The nanobody covered a patch on a DUF5615 domain-containing protein from Cyanophyceae, where aromatic side chains on helices lay beside acidic residues and partly hydrophobic loops. Structures and effects on binding all came from prediction, so they are presumably reasonable guesses rather than measurements.

Target sequence: MKFLIDEDLSPQAALYLQKELLVDAVSVRDRGLLGADDRQVFKYAFDEDRIIVTANIADFEDFINAYEVHGGIVFIQEGDLLRHEQISVITEAVKTIQTEIKAGRDMLNRVLYISFNGTKWFKNSP

Starting nanobody, numbered sequentially along the chain: QVQLQESGGGLVQAGGSLRLSCAASGNTFRTKAMGWYRQAPGKEREFVAAITTSGRTLYADSVKGRFTISRDNAKNTVYLQMNSLKPEDTAVYYCASGLGEYWGQGTQVTVSS

Modelled complex:
């Protein structure tokens, strides 16, 4: 499974996932998508088979409704987390998704809502 | 830059089967998700099925269990196997790349009762 860290989050989160969790994660900034609008990010992630990680819930929920298909999204509920808090919540999200996939539950068309305080839930999951 | 050509449509009795093909030209097939959409007369185009570059599949609820999408990267072709066809499946079927960046011209599927 692969992740795309949106530009509203630190690219250090992608680096941490790569080095500490050995997960295929990239940031929007490191893939030359800096300045791309969120629609371009949404489409890029789907074509690359990457789960989006973002705190920009409003814009991406609009795209979920408009396109009907996506490769999985993690919504971080807080928009003002410090870098280390972002890494902590993103790590918990990745581990949660790893458990889902091991149990045979794909992230395709699923959304994980997660907060730094530990609350999390899936939307549109079977 | 990408051309998509559907084939395999036609007239079929309810309960029957058809296999649609979509041949892609150009150099983007292997880097793009592919999909099928359909449009019945007087209705909006609707999603039918998608397949990612890694082969993961997604279906509209109305076709799940009856339709199967697949891709052959060696032939740059995506398929839609349609089984247990119903009259409400009657539509023009369109192949699309990505999330609808490129479209084919469509192929007619007519399911008679």
């Amino acid at each position: 499974m692969k992740f795309l860290i949106d530009e509203d989050l630190s690219p250090q989160a992608a680096l941490y996932l790569q080095k500490e969790l050995l997960v295929d994660a990239v940031s929007v900034r490191d893939r030359g998508l800096l300045g791309a609008d969120d629609r371009q990010v949404f489409k890029y992630a789907f074509d690359e088979d990457r789960i989006i990680v973002t705190a920009n819930i409003a814009d991406f929920e609009d795209f979920i409704n408009a396109y009907e298909v996506h490769g999985g999204i993690v919504f971080i509920q807080e928009g003002d987390l410090l870098r280390h808090e972002q890494i902590s919540v993103i790590t918990e999200a990745v581990k949660t998704i790893q458990t889902e996939i091991k149990a045979g539950r794909d992230m395709l068309n699923r959304v994980l809502y997660i907060s730094f305080n530990g609350t999390k839930w899936f939307k549109n999951s079977p | 830059q990408v051309q998509l050509q559907e084939s395999g449509g036609g007239l079929v009795q309810a309960g029957g089967s058809l296999r649609l093909s979509c041949a892609a030209s150009g150099n983007t097939f292997r880097t793009k998700a592919m999909g099928w959409y359909r449009q019945a007369p007087g209705k909006e185009r609707e999603f039918v099925a998608a397949i990612t570059t890694s082969g993961r599949t997604l279906y509209a609820d109305s076709v799940k269990g009856r339709f199967t999408i697949s891709r052959d990267n060696a032939k740059n072709t995506v398929y839609l196997q349609m089984n247990s066809l119903k009259p409400e499946d009657t539509a023009v079927y369109y192949c699309a790349s990505g999330l609808g960046e490129y479209w084919g011209q469509g192929t007619q599927v007519t399911v008679s009762s």

The first variant, T31V/K32D, changed CDR1 of the starting nanobody, where Thr31 grazed target Asp47 and Lys32 formed a salt bridge with it. It came out far behind in the prediction. No reliable pose emerged; a carboxylate at position 32 may have repelled Asp47, though the valine could also have contributed.

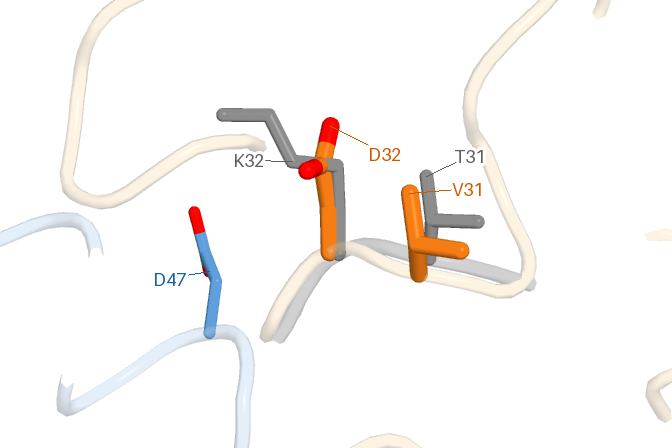
T31V/K32D, laid onto the earlier pose near Asp47, with old side chains gray, new ones orange and target residues blue. Only one of the repeated predictions is pictured each time, with dashes for its possible hydrogen bonds; the text goes by what most predictions agree on, which may be fewer bonds.

T31L/L99G altered Thr31 again, along with Leu99 in CDR3, which nestled against target Phe42, Lys43, Phe46 and Tyr67. The pair was expected to hurt. Its pose was uncertain, but glycine has no side chain to cover that largely aromatic surface.

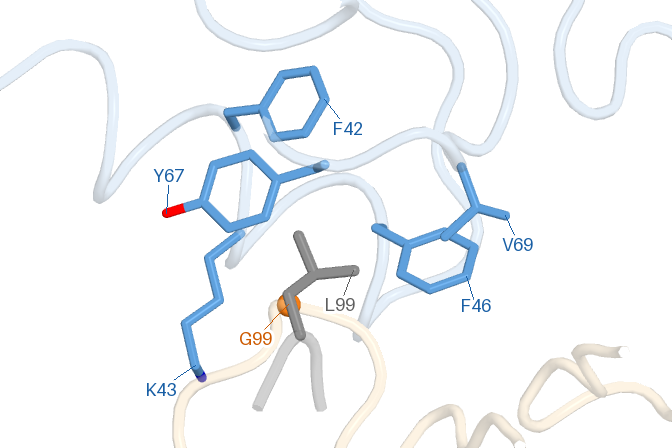
L99G beside target Phe42, Phe46 and Tyr67.

K32R/L99Y enlarged both the lysine that bridged to target Asp47 and the leucine in the aromatic patch. The prediction put it far behind, without a dependable pose. Arginine kept the positive charge, so shape or bulk at either site was a plausible cause.

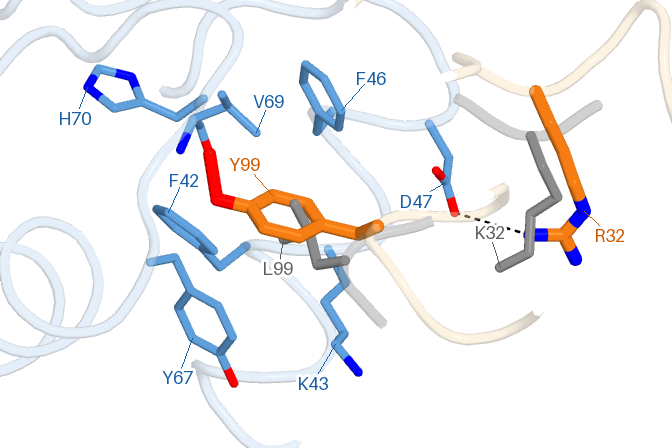
K32R/L99Y with target Phe46, Asp47 and Tyr67.

T52F/L99Q paired a substitution at Leu99 with one at CDR2's Thr52, which rested on target Phe46 and Asp49. This variant came out behind. Phe52 reached additionally to target Leu108, while Gln99 hydrogen-bonded to the backbone of target Val69 but lost Phe42 and Lys43. The polar bond may have been poor compensation for lost packing.

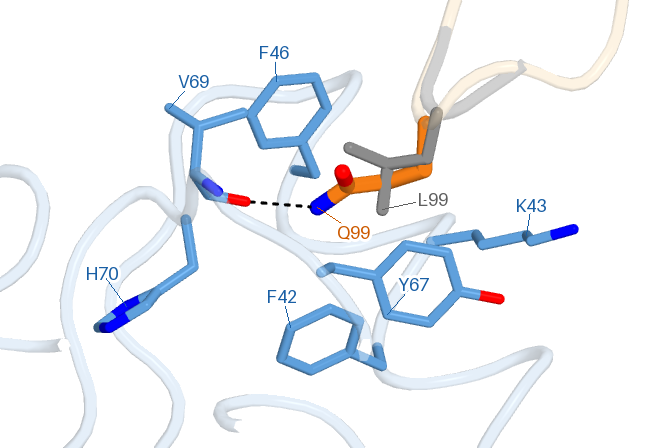
L99Q near target Phe46, Tyr67 and Val69.

K32Y/L99G replaced the lysine's charge beside target Asp47 and removed the leucine from the aromatic patch. It was expected to hurt binding. Tyr32 leaned against Asp47, Gly99 only skimmed the surface, and binder Ala33 lost its backbone hydrogen bond to Asp47. The uncovered patch was a likely cost.

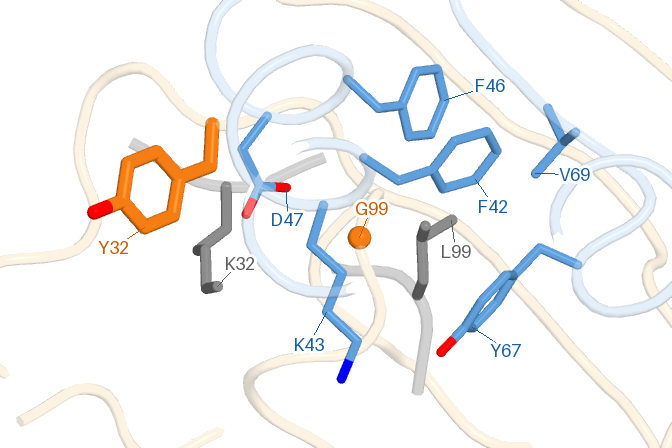
K32Y/L99G with target Phe46, Asp47 and Tyr67.

In T31V/R56Y, the lightly engaged Thr31 changed along with CDR2's Arg56, which formed salt bridges to target Asp49 and Asp106 and lay against Leu108. The variant fell far behind, and its placement was unresolved. Losing a cation beside two aspartates could explain this, although T31V was also in the first variant.

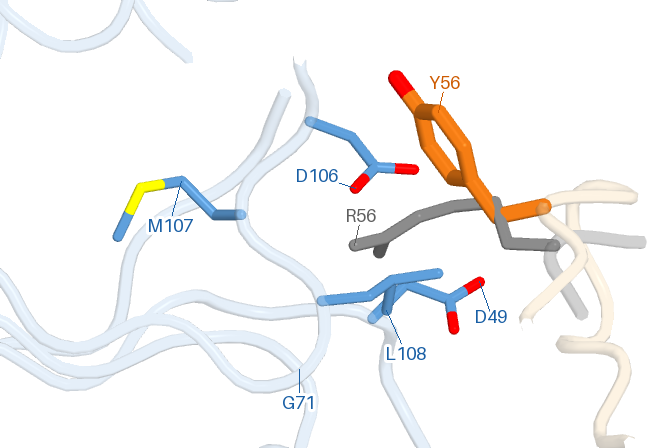
R56Y near target Asp49, Asp106 and Leu108.

A33F/T52R put large side chains at Ala33 and Thr52, both of which touched target Phe46. The prediction placed it far behind and settled on no convincing pose. Ala33 sat close enough to bond to target Asp47 through its backbone, so there was probably little room for a ring.

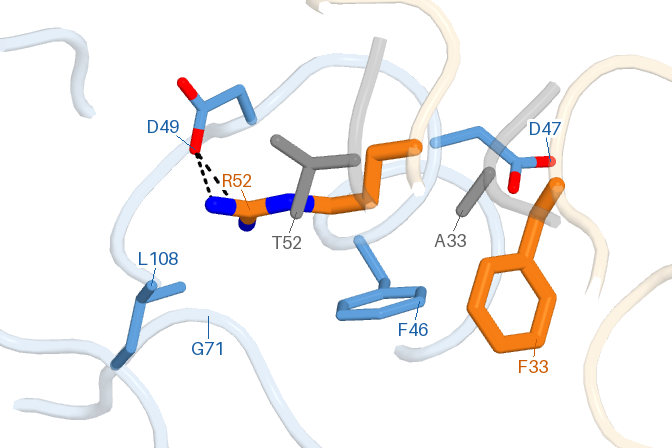
A33F/T52R around target Phe46, Asp47 and Asp49.

K32Y/L99V revisited the salt bridge to target Asp47 and the leucine on the aromatic patch. It came out about level with the start. Val99 kept all of leucine's partners, Tyr32 only brushed Asp47, and binder Glu101 gained a salt bridge to target Lys43. The contrast with K32Y/L99G suggested that a hydrophobic side chain at 99 mattered, and that the Lys32 bridge was dispensable in this setting.

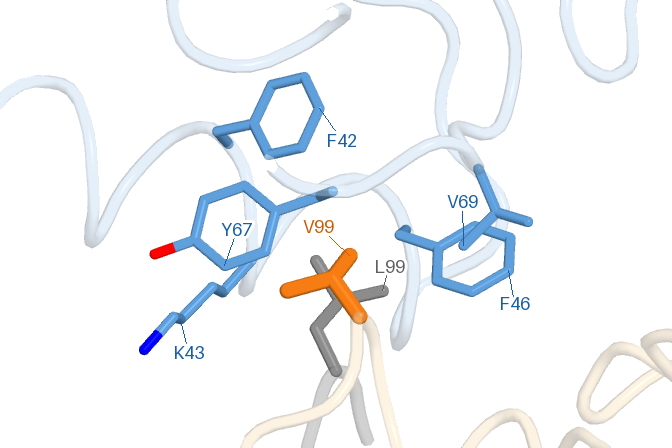
L99V against target Phe42, Lys43, Phe46 and Tyr67.

T52L/G98S changed the threonine on target Phe46 and Asp49, plus a CDR3 glycine that grazed Asp47. It came out ahead and became the working design. Leu52 extended to target Leu108, and Ser98 hydrogen-bonded to Asp47. Added hydrophobic contact, a hydroxyl suited to the carboxylate, or both may have been responsible.

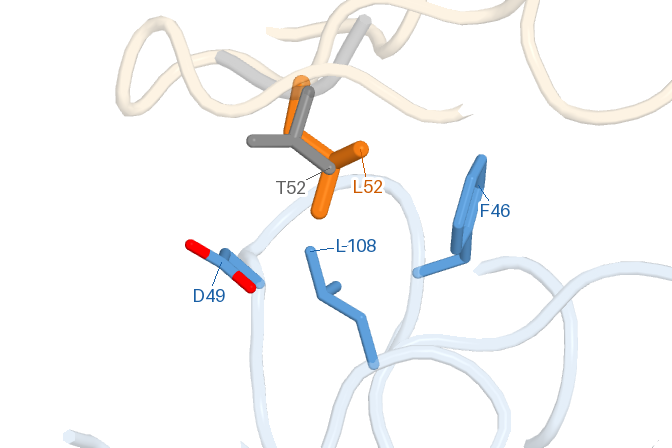
T52L beside target Phe46, Asp49 and Leu108.

R56K/L58I altered Arg56, still bridging target Asp49 and Asp106, and Leu58, which lay on target Phe46, Val69 and Leu108. Both substitutions were carried into the working design, as the pair was expected to help. Lys56 kept the Asp49 bridge but not the one to Asp106, and Ile58 retained leucine's partners. In the framework, binder Tyr37 gained a hydrogen bond to the backbone of target Tyr67, while binder Phe47 met target Glu68 through packing and a backbone hydrogen bond. The nanobody may have settled more closely onto the surface.

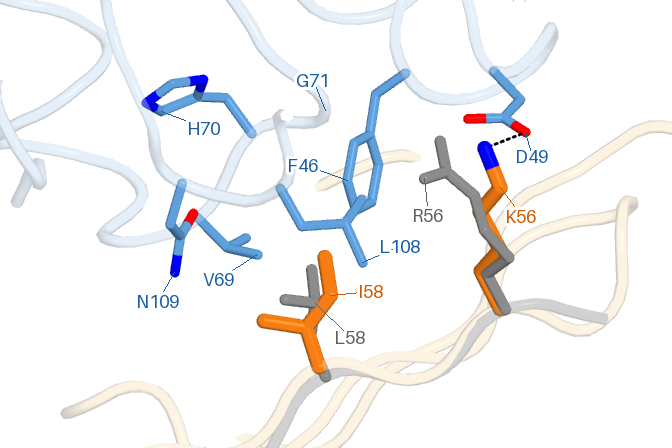
R56K/L58I with target Phe46, Asp49, Val69 and Leu108.

L99H/G100N introduced polar side chains at the aromatic patch's leucine and at Gly100, which lightly touched target Lys43. It came out far behind the working design. His99 hydrogen-bonded to the backbone of target Val69 but lost Lys43, Asn100 merely skimmed target Tyr67, and binder Ala50 lost contact with target Phe46. As with glutamine, a polar group at 99 may have disturbed the packing.

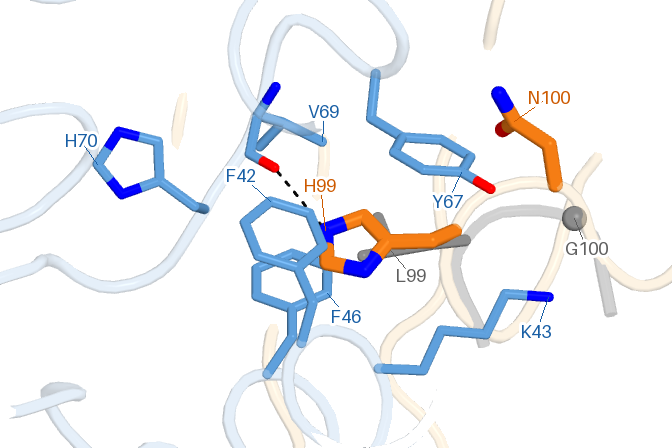
L99H/G100N near target Phe46, Tyr67 and Val69.

A33Y/A50I enlarged two alanines that sat against target Phe46. This was expected to hurt badly, and no trustworthy pose was found. Crowding around the target's ring was the likely reason.

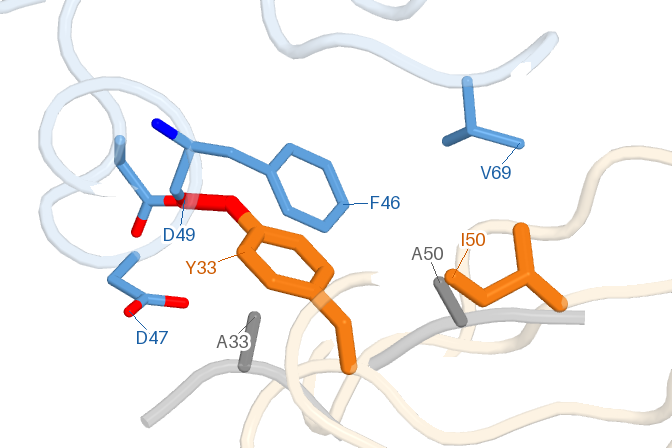
A33Y/A50I around target Phe46 and Asp47.

K32Y/S98G replaced two partners of target Asp47, the salt-bridging lysine and the hydrogen-bonding serine. The prediction left it far behind, with its pose in doubt. Tyr32 and Gly98 had been tolerated together in K32Y/L99V, so their cost apparently depended on the rest of the interface.

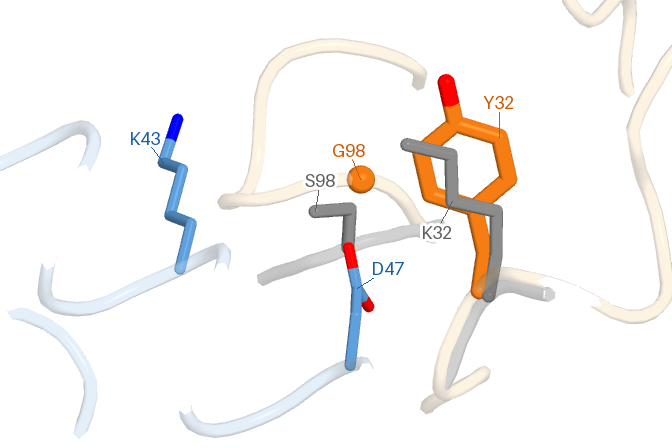
K32Y/S98G, laid onto the earlier pose, with target Lys43 and Asp47.

A33S/L52K made two neighbors of target Phe46 polar; Ala33 also bonded to Asp47 through its backbone, and Leu52 touched Asp49. A large loss was predicted. Ser33 added a hydrogen bond to Asp47 and Lys52 a salt bridge to Asp49, but binder Thr53 lost its bond to the Asp47 backbone and binder Lys56 left target Leu108. Burying polar groups beside Phe46 may have cost more than the new bonds returned.

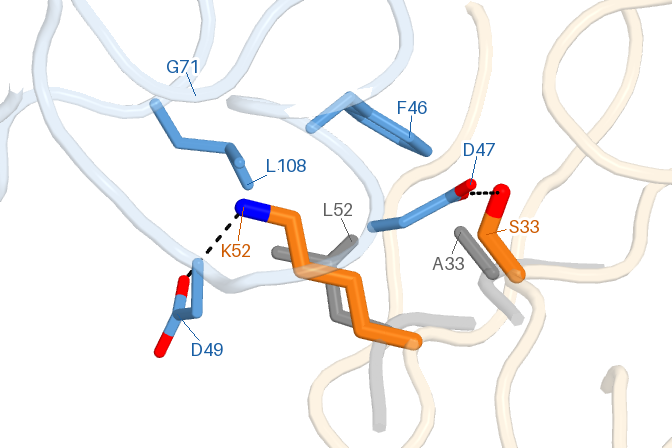
A33S/L52K with target Phe46, Asp47 and Asp49.

L52Y/S98L exchanged the leucine on target Phe46 and Asp49 and the serine bonded to Asp47. It came out far behind, with no clear placement. Leucine could not hydrogen-bond to the carboxylate, and either larger side chain might have crowded the interface.

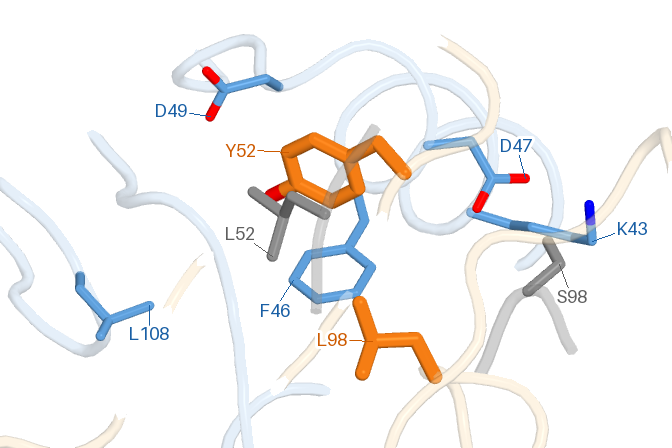
L52Y/S98L near target Phe46, Asp47 and Asp49.

S54T/G55D changed CDR2's Ser54, which touched and hydrogen-bonded to target Asp49, and Gly55, which had no lasting target contact. The variant came out ahead and was kept. Thr54 preserved the serine's interactions and Asp55 made no consistent contact, so the contacts did not explain the gain.

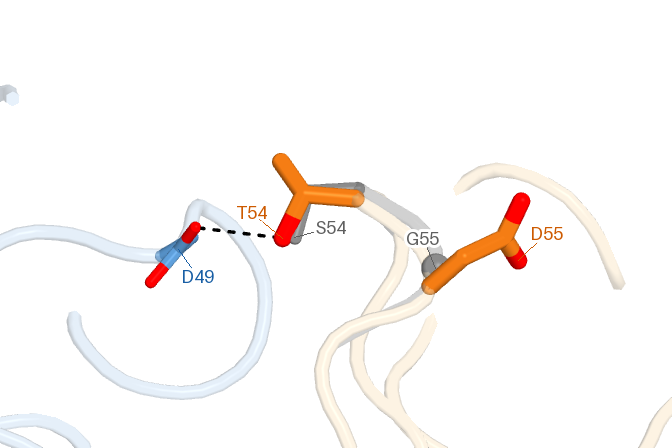
S54T/G55D beside target Asp49.

The best design overall carried T52L/S54T/G55D/R56K/L58I/G98S. It came out far ahead of the start in the prediction, and its interface was modelled with confidence.

Final nanobody: QVQLQESGGGLVQAGGSLRLSCAASGNTFRTKAMGWYRQAPGKEREFVAAILTTDKTIYADSVKGRFTISRDNAKNTVYLQMNSLKPEDTAVYYCASSLGEYWGQGTQVTVSS

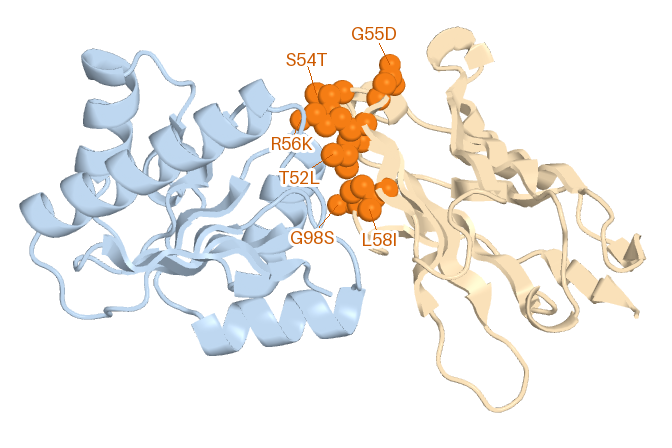
The final complex, with the target pale blue, the binder pale orange and side chains that differ from the start as orange spheres.

For this target, the predictions favored nonpolar packing around Phe46, bordered by polar partners for Asp47 and Asp49. The packing came from small alanines at binder positions 33 and 50, leucine at 52, isoleucine at 58 and a branched aliphatic side chain at 99. Target Asp47 was met by binder Lys32, Ser98, Thr53 and the Ala33 backbone, and target Asp49 by a hydroxyl at 54 and a cation at 56. Framework Tyr37 and Phe47 held the target's stretch from Tyr67 to Val69.

The predictions disfavored variants with bulk at 33 and 50, an acid at 32, tyrosine at 56, long cations or aromatic rings at 52, and glycine, polar or aromatic residues at 99. Substitutions came in pairs, so most of these preferences were inferred rather than isolated. New polar bonds did not rescue variants that lost existing contacts around Phe46, and the predicted gains all came from modest changes in side-chain size.